# Mutating a nanobody against ferrous iron transport protein A

The target is ferrous iron transport protein A, a small bacterial protein associated with iron uptake.

Target sequence: MMTISLIKLHEGDEAKVESIAAGKDATKRLYEMGLNTKARISVLKNDFGPVLASVNGNKIAIGRGLAEKVMVQKTEKEEGNRDE

The site includes the target's strand residues Lys45, Leu52 and Asn58 through Ile62, with Pro50 and Gly63 in loops. Beside them lie the helical residues Arg29, Leu30, Met33, Gly65 and Leu66.

The binder is a 119-residue nanobody whose variable loops are called CDR1, CDR2 and CDR3. Numbering is sequential along each chain and follows no antibody scheme.

Starting binder: QVQLAETGGGLVQPGGARTLSCAASESILGFFLIGWYRQAPGKPRELVAEIFSDGYINYGDSLKGRFTISRDNAANTVNLQMNNLAPEDTALYYCNALYFDGEIAREYWGQGTQVTVSS

The predicted pose of the binder on its target:
């Protein structure tokens, strides 16, 4: 289990939001877009531009400065079988 | 907020061509990506084509060779040229964009324009 910045993920990675180390207003805006604590995200594109991700089936793009402050736990992809 | 308006739909004969246009209420220079999706009756919505602010273009798997996306900065539109249309291309075509407000780009959808290819 490792917590890393969202900016370190690559295309195809999935993760769970652990915390957001941004200002109050930016954190609120991310929450309104579905990026709350424990939200699951999928990274669609992360080159040297904004991070494109999917949250709850919706696309969002986050500028690199803000994305650096989103702390996540990278997860293994789910295949539909869960005992939890 | 951002409004997207599609035009160019209608009835077309098989083998025909058609250009769809998406006009945005805000400058397309402020978007991260903008493009087209389509949804045929009873089918899930699928990507047709999208263009990123840096010019990178992504086409849906099944339609890359017949469809071309382009942007017209002067007209503030994103256009989809569709060639060699077939009945399976019949669908409601939606403009879709991610537009920046500060450091976050959120998703917007148009109302859709119907393209019907007669059999």
């Amino acid at each position: 289990m490792m917590t890393i910045s969202l900016i370190k993920l690559h295309e195809g990675d999935e993760a769970k939001v652990e915390s957001i180390a941004a200002g109050k207003d930016a954190t609120k805006r991310l929450y309104e877009m579905g990026l709350n604590t424990k939200a699951r995200i999928s990274v669609l594109k992360n080159d040297f531009g904004p991070v494109l991700a999917s949250v709850n089936g919706n696309k969002i793009a986050i500028g690199r400065g803000l994305a650096e402050k989103v702390m996540v736990q990278k997860t293994e992809k789910e295949e539909g079988n869960r005992d939890e | 907020q951002v409004q997207l308006a599609e035009t160019g739909g209608g009835l077309v004969q098989p083998g025909g061509a058609r250009t769809l246009s998406c006009a945005a209420s805000e400058s397309i220079l402020g978007f991260f990506l903008i493009g087209w999706y389509r949804q045929a009756p009873g089918k899930p919505r699928e990507l047709v084509a999208e263009i990123f602010s840096d010019g990178y273009i992504n086409y849906g798997d099944s339609l890359k060779g017949r469809f071309t996306i382009s942007r017209d900065n002067a007209a503030n539109t994103v256009n989809l040229q569709m060639n060699n249309l077939a009945p399976e291309d019949t669908a409601l075509y939606y403009c879709n964009a991610l537009y920046f407000d500060g450091e976050i780009a959120r998703e917007y959808w148009g109302q859709g324009t119907q393209v019907t290819v007669s059999s």

Every structure and outcome here is a computed prediction, with no binding measured. All mutations are in the binder, and each variant is compared with the parent sequence, meaning the best design so far.

## F100L

Problem: Is the F100L variant predicted to be a better binder than the parent sequence?

Solution: No, it is predicted to be far poorer. In CDR3, Phe100 rests against the target's Pro50 and Ala61. With leucine, the binder cannot be placed reliably. Aromatic rings stack well on proline, so the smaller, branched side chain probably covers this patch poorly.

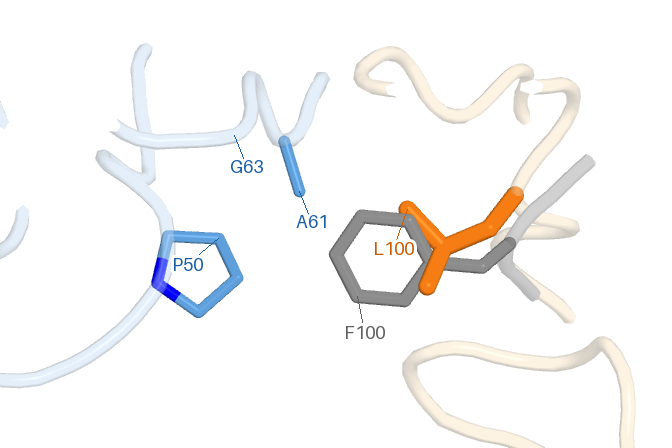
F100L near the target's Pro50, Ala61 and Gly63, with the old side chain gray, the new one orange and target residues blue. In every panel, a dashed line is a polar contact in that particular model; the text counts only contacts that most of the models share.

## F100H and I104V

Problem: Is the binder expected to bind better with F100H and I104V?

Solution: No, far worse, and its predicted position becomes uncertain. Histidine is smaller and more polar than Phe100. Valine shortens CDR3's Ile104, which nestles among the target's Arg29, Leu30, Met33, Ile60 and Leu66. Either mutation could weaken hydrophobic packing.

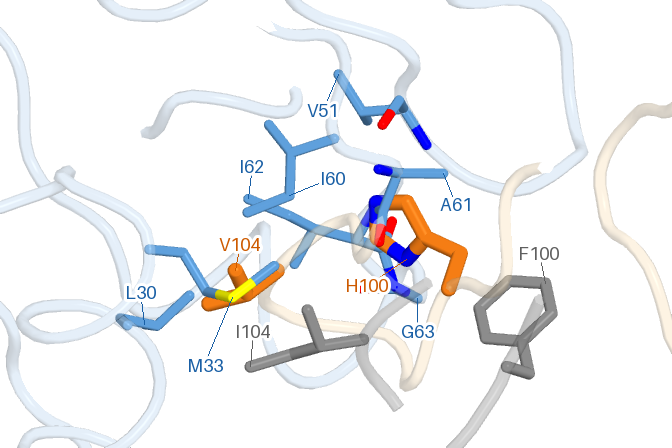
Overlay of F100H and I104V near the target's Leu30, Met33, Ile60 and Ala61.

## L33S and E50W

Problem: A quick check on L33S with E50W: predicted gain, loss or wash?

Solution: A large predicted loss, with no dependable pose. Leu33 in CDR1 touches the target's Leu52, and Glu50 in CDR2 forms a salt bridge with the target's Lys59. Serine removes nonpolar surface while tryptophan replaces charge with bulk; their effects cannot be separated.

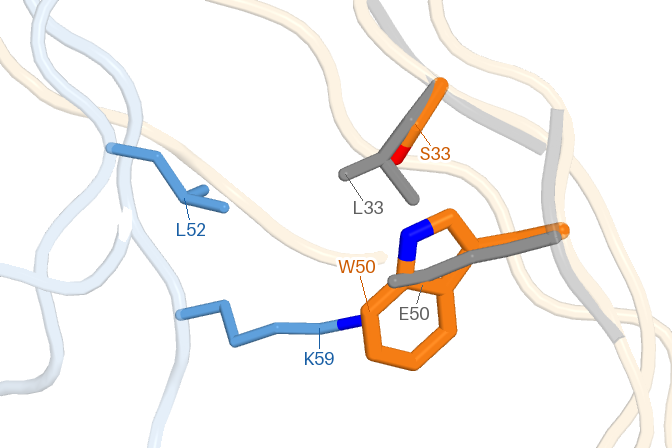
Overlay of L33S and E50W near the target's Leu52 and Lys59.

## G102D

Problem: Does G102D make a better predicted binder than the parent sequence?

Solution: No, a far poorer one. Gly102 in CDR3 only grazes the target's Arg29. Aspartate might seem a natural partner for arginine, yet no convincing complex emerges. The contacts do not explain this; the loop may need glycine's backbone freedom.

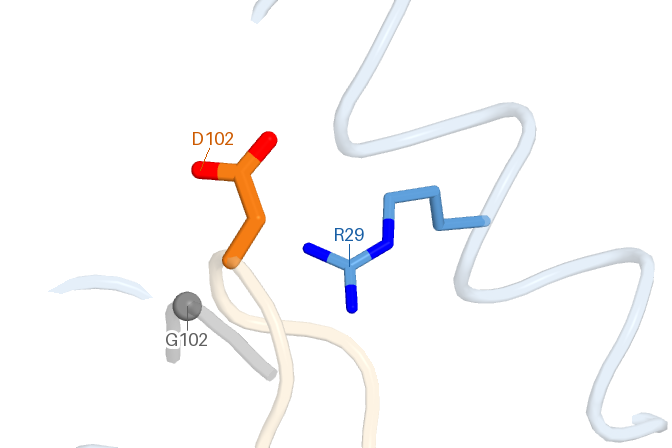
Overlay of G102D beside the target's Arg29.

## F52L

Problem: Does predicted binding improve with F52L?

Solution: No, it is far worse. Phe52 in CDR2 lies against the target's Lys45 and Leu52, whereas the leucine variant finds no reliable pose. A flat ring probably spans the lysine's hydrocarbon stem and the neighbouring leucine more effectively.

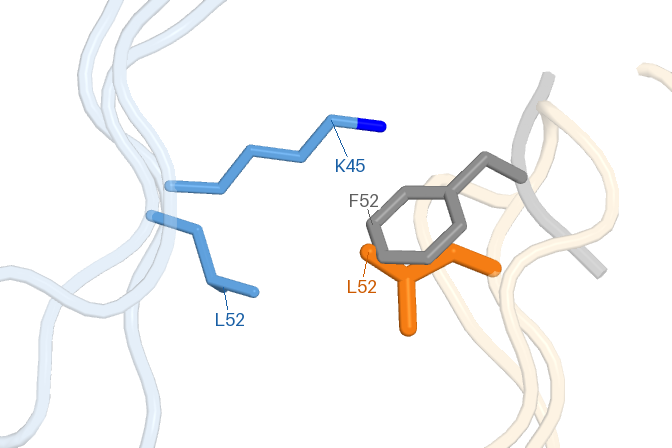
F52L beside the target's Lys45 and Leu52.

## F32Y and Y56R

Problem: Do F32Y and Y56R add up to a predicted gain, loss or wash?

Solution: A predicted wash, so neither is kept. In CDR1, Tyr32 covers the target's Pro50, Leu52 and Ala61, as phenylalanine does. In CDR2, Tyr56 just brushes the target's Lys45; arginine brings a like charge near that lysine but forms a salt bridge with the target's Asp47. The binder's Leu33 and Leu98 also lose their respective contacts with the target's Leu52 and Ala61. These effects may cancel.

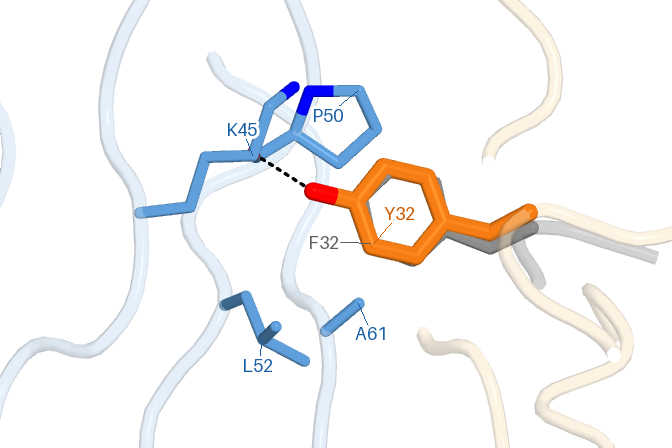
F32Y near the target's Lys45, Pro50, Leu52 and Ala61.

## I28L and F32Y

Problem: Is the variant with I28L and F32Y expected to outperform the parent sequence?

Solution: Yes, it is the better predicted binder and becomes the parent sequence. CDR1 position 28 makes no lasting target contact with either side chain, and Tyr32 keeps phenylalanine's packing on the target's Pro50, Leu52 and Ala61. The contacts do not explain the gain, and neither mutation can be credited alone.

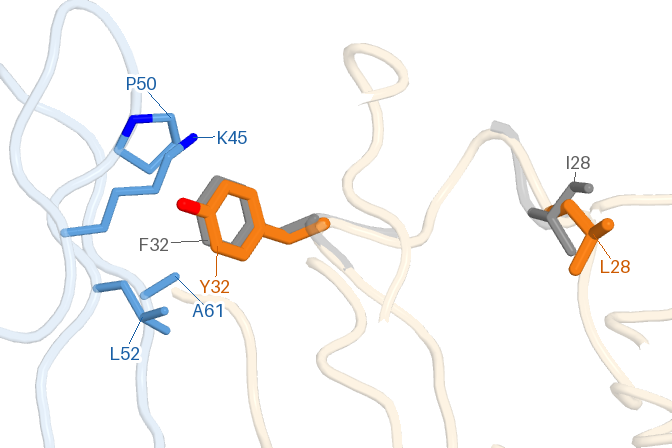
I28L and F32Y, with the target's Lys45, Pro50, Leu52 and Ala61.

## Y32R and R106I

Problem: Is binding predicted to be better with Y32R and R106I?

Solution: No, far worse, with no trustworthy pose. Arginine replaces the ring covering the target's Pro50, Leu52 and Ala61, and a charge probably suits that nonpolar patch badly. However, isoleucine also replaces CDR3's Arg106, which leans on the target's Met33, so the cause is uncertain.

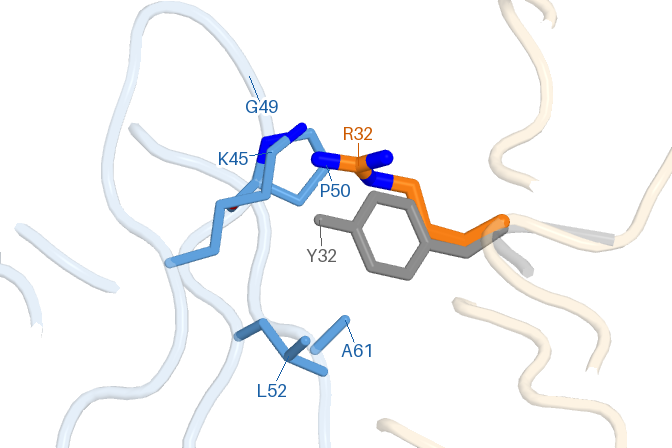
Overlay of Y32R near the target's Lys45, Pro50, Leu52 and Ala61.

## F52L and D101N

Problem: Gain, loss or wash: what is predicted for F52L with D101N?

Solution: A large predicted loss, leaving the binder's placement unresolved. Leucine removes the ring beside the target's Lys45 and Leu52. Asparagine neutralizes CDR3's Asp101, which forms a salt bridge and a backbone hydrogen bond with the target's Arg29. Since F52L alone is already damaging, this says little about D101N.

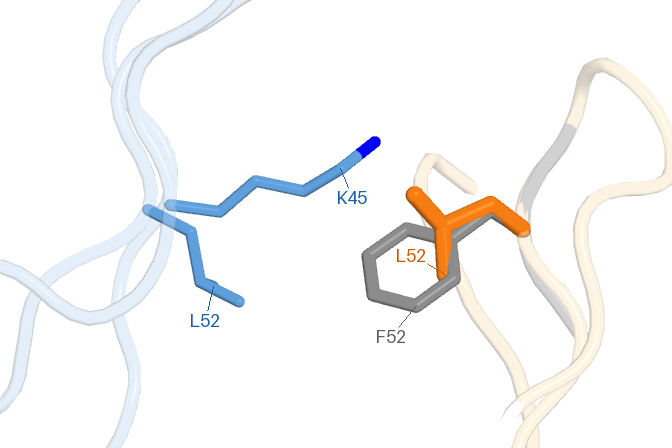
Overlay of F52L near the target's Lys45 and Leu52.

## Y56D and I104Y

Problem: Do Y56D and I104Y give a better predicted binder than the parent sequence?

Solution: No, a far poorer one, without a settled pose. Tyr56 has no persistent target contact in this parent, while Ile104 fits among the target's Arg29, Leu30, Ile60 and Leu66. Tyrosine may crowd that pocket, although the new charge at position 56 could also matter.

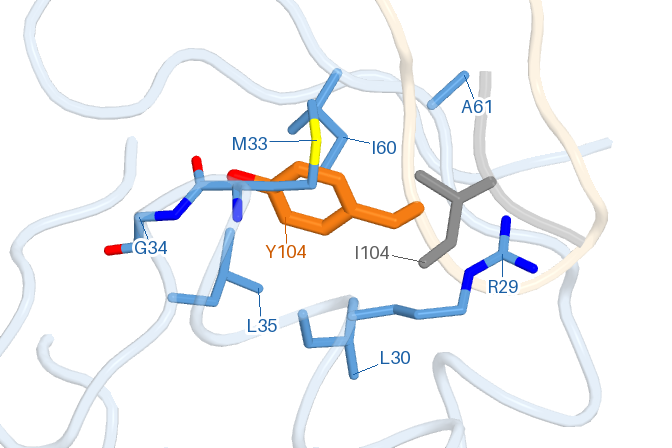
Overlay of I104Y near the target's Arg29, Leu30, Met33 and Ile60.

## D101A and E103L

Problem: Is the target expected to be bound better with D101A and E103L?

Solution: No, worse, and the modelled pose changes. Ala101 loses aspartate's bonds to the target's Arg29. In the parent, CDR3's Glu103 pairs backbone to backbone with the target's Gly63, touches its Leu66 and hydrogen-bonds to that leucine's backbone. Leu103 instead makes a backbone hydrogen bond to the target's Lys59. The two acidic residues may together help position the loop.

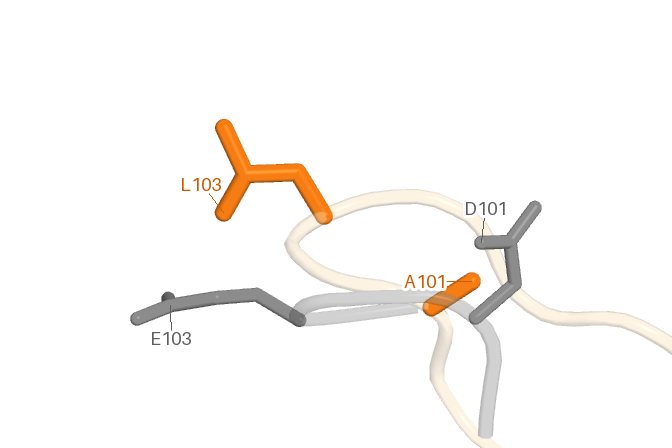
Overlay of D101A and E103L, with no target residue near enough to draw.

## F52Y

Problem: A quick check on F52Y: predicted gain, loss or wash?

Solution: A predicted wash, so Phe52 stays. Tyrosine keeps the same packing against the target's Lys45 and Leu52. Taken with the leucine result, this suggests that the ring matters and the hydroxyl adds little.

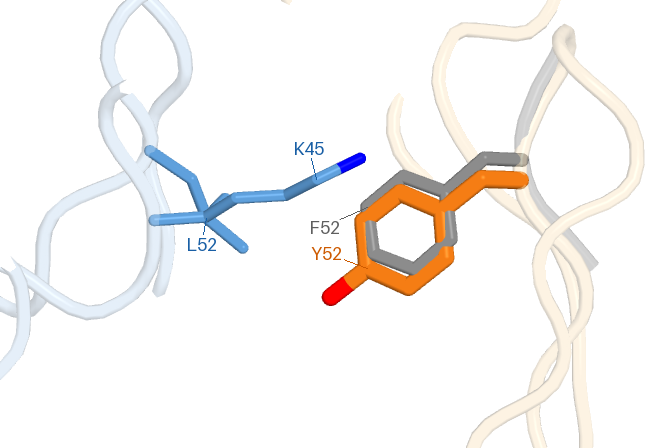
F52Y beside the target's Lys45 and Leu52.

## F100W

Problem: Is the F100W variant predicted to be a better binder than the parent sequence?

Solution: Yes, it is predicted to be better, and F100W is carried forward. In this parent, Phe100 packs only against the target's Pro50. Tryptophan keeps that contact and reaches the target's Ala61 and Gly63. Its broader ring system probably covers more of this patch, consistent with the poor results for variants bearing the smaller leucine or histidine.

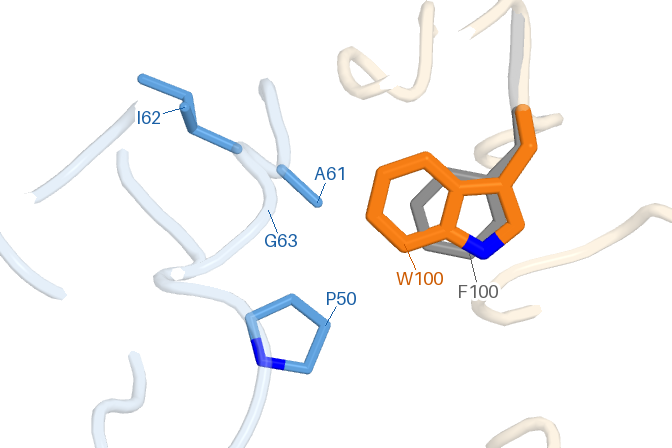
F100W near the target's Pro50, Ala61, Ile62 and Gly63.

## Y32V

Problem: Does Y32V improve predicted binding?

Solution: No, it makes it far worse. Valine still touches the target's Ala61 but loses Pro50 and Leu52. In CDR3, Trp100 loses the target's Gly63, Glu103 loses its hydrogen bond to the target's Leu66, and Ile104 trades the target's Ile60 for Met33. The ring at position 32 seems to support the wider interface too.

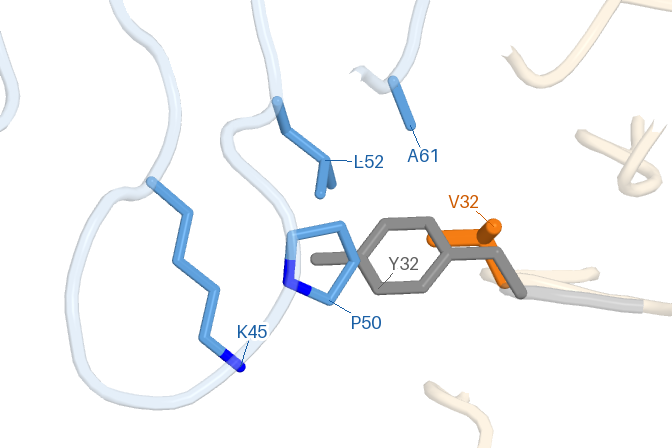
Y32V near the target's Lys45, Pro50, Leu52 and Ala61.

## Y32P

Problem: Is Y32P a predicted gain, loss or wash?

Solution: A large predicted loss, with no credible pose. Proline probably cannot match tyrosine's reach across the target's Pro50, Leu52 and Ala61. It also restricts the backbone and may distort CDR1.

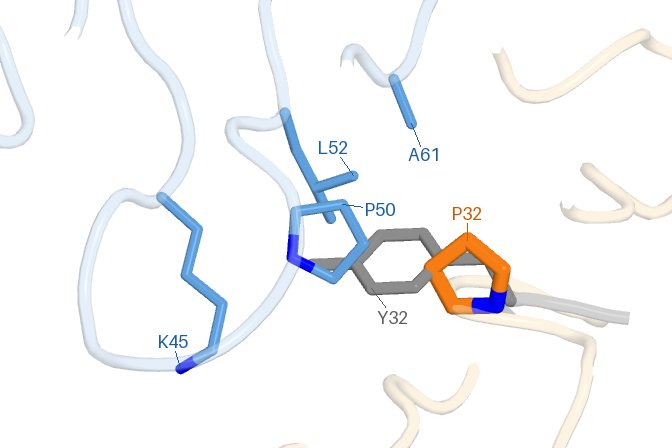
Y32P near the target's Lys45, Pro50, Leu52 and Ala61.

## A105V and E107Q

Problem: Is the variant with A105V and E107Q expected to be the better binder?

Solution: No, it is predicted to be far poorer and to sit differently. In CDR3, Ala105 packs and pairs backbones with the target's Ala61. Glu107 lies along the target's Lys59, forming a salt bridge and a hydrogen bond to its backbone. In the variant, Val105 meets the target's Leu52, and Gln107 only skims the target's Lys45, Gly49 and Pro50. Added bulk, lost charge or both could be responsible.

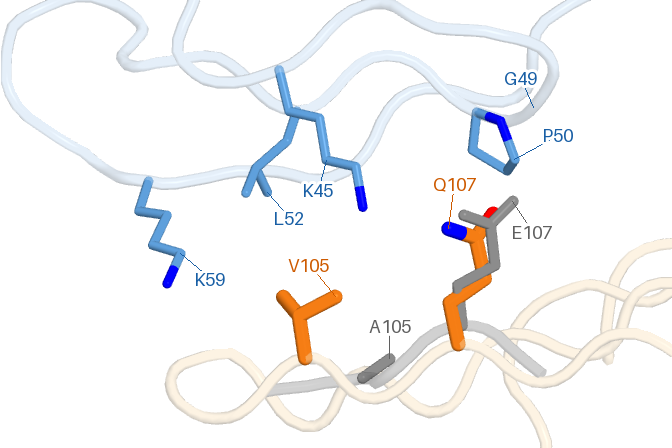
Overlay of A105V and E107Q near the target's Lys45, Pro50, Leu52 and Lys59.

## A105F

Problem: Is the binder predicted to bind better with A105F?

Solution: No, far worse. Phenylalanine touches the target's Leu52, Ile60 and Ala61, but the pose shifts and alanine's backbone hydrogen bond to Ala61 disappears. Close backbone pairing probably requires a small side chain here, which also fits the valine variant.

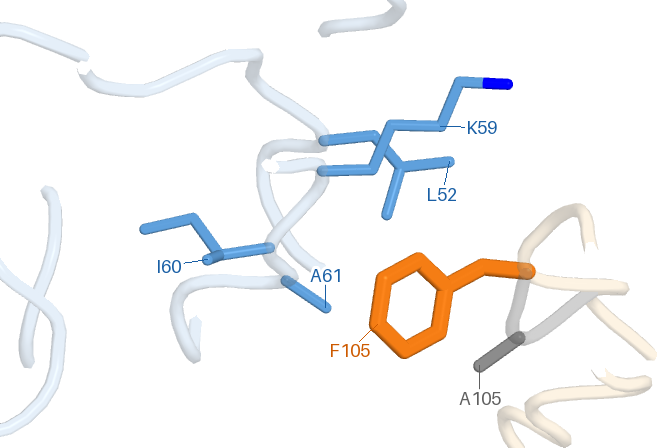
Overlay of A105F near the target's Leu52, Lys59, Ile60 and Ala61.

## D101E and R106Q

Problem: Gain, loss or wash: what is predicted for D101E with R106Q?

Solution: A predicted wash, so neither is kept. Glu101 preserves the salt bridge and backbone hydrogen bond with the target's Arg29. Gln106 rests on the target's Met33 as arginine does, and the binder's Ile104 now touches that methionine too. Both replacements appear to conserve the useful chemistry.

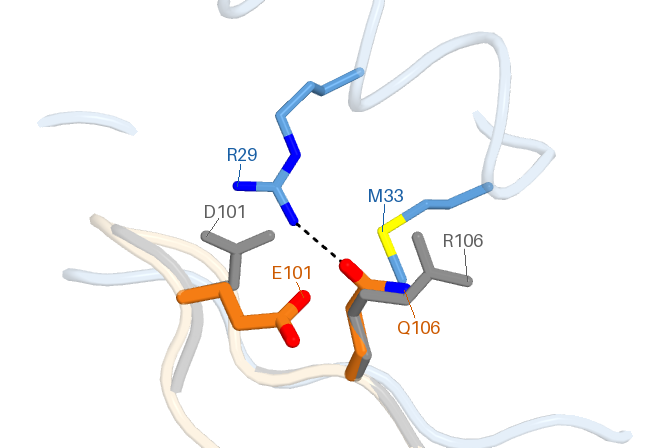
D101E and R106Q beside the target's Arg29 and Met33.

## The resulting design

The best design carries I28L, F32Y and F100W. It is predicted to be far better than the starting binder, and its interface is modelled with confidence.

Final binder: QVQLAETGGGLVQPGGARTLSCAASESLLGFYLIGWYRQAPGKPRELVAEIFSDGYINYGDSLKGRFTISRDNAANTVNLQMNNLAPEDTALYYCNALYWDGEIAREYWGQGTQVTVSS

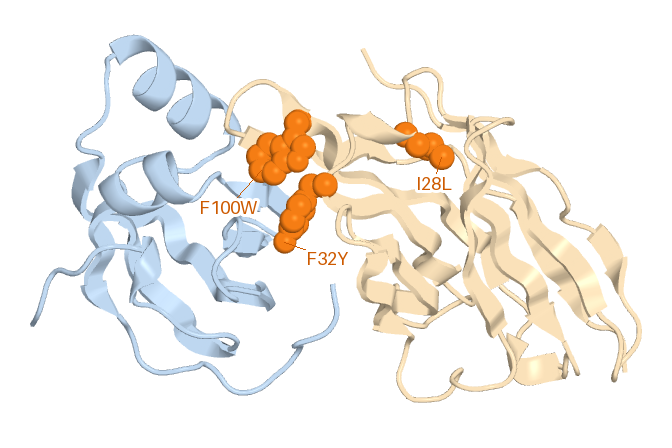
The whole final complex, with the target pale blue, the binder pale orange and the side chains that differ from the start as orange spheres.

## What this target wants from a binder

The predictions favor aromatic rings over the target's Pro50, Leu52 and Ala61 and beside its Lys45. In the binder, that means tyrosine or phenylalanine at 32, either of those at 52, and tryptophan at 100. Leu33 and Leu98 add nonpolar packing.

They also favor a CDR3 that lies close along the target's backbone, with glycine at 102 and a small alanine at 105. Ile104 occupies the pocket by the target's Leu30, Ile60 and Leu66, while Glu103 bonds to the target's backbone at Gly63 and Leu66. Acidic side chains at 101 and 107 complement the target's Arg29 and Lys59, and the binder's Tyr37 and Asn96 also hydrogen-bond to that lysine. The evidence for 101, 103, 104 and 107 is less direct, since each is mutated only alongside another position.

The predictions argue against replacing the rings at 32, 52 or 100 with smaller aliphatic side chains, putting aspartate at 102, or enlarging Ala105. Touching more target residues appears to be of little use if the backbone pairing is lost.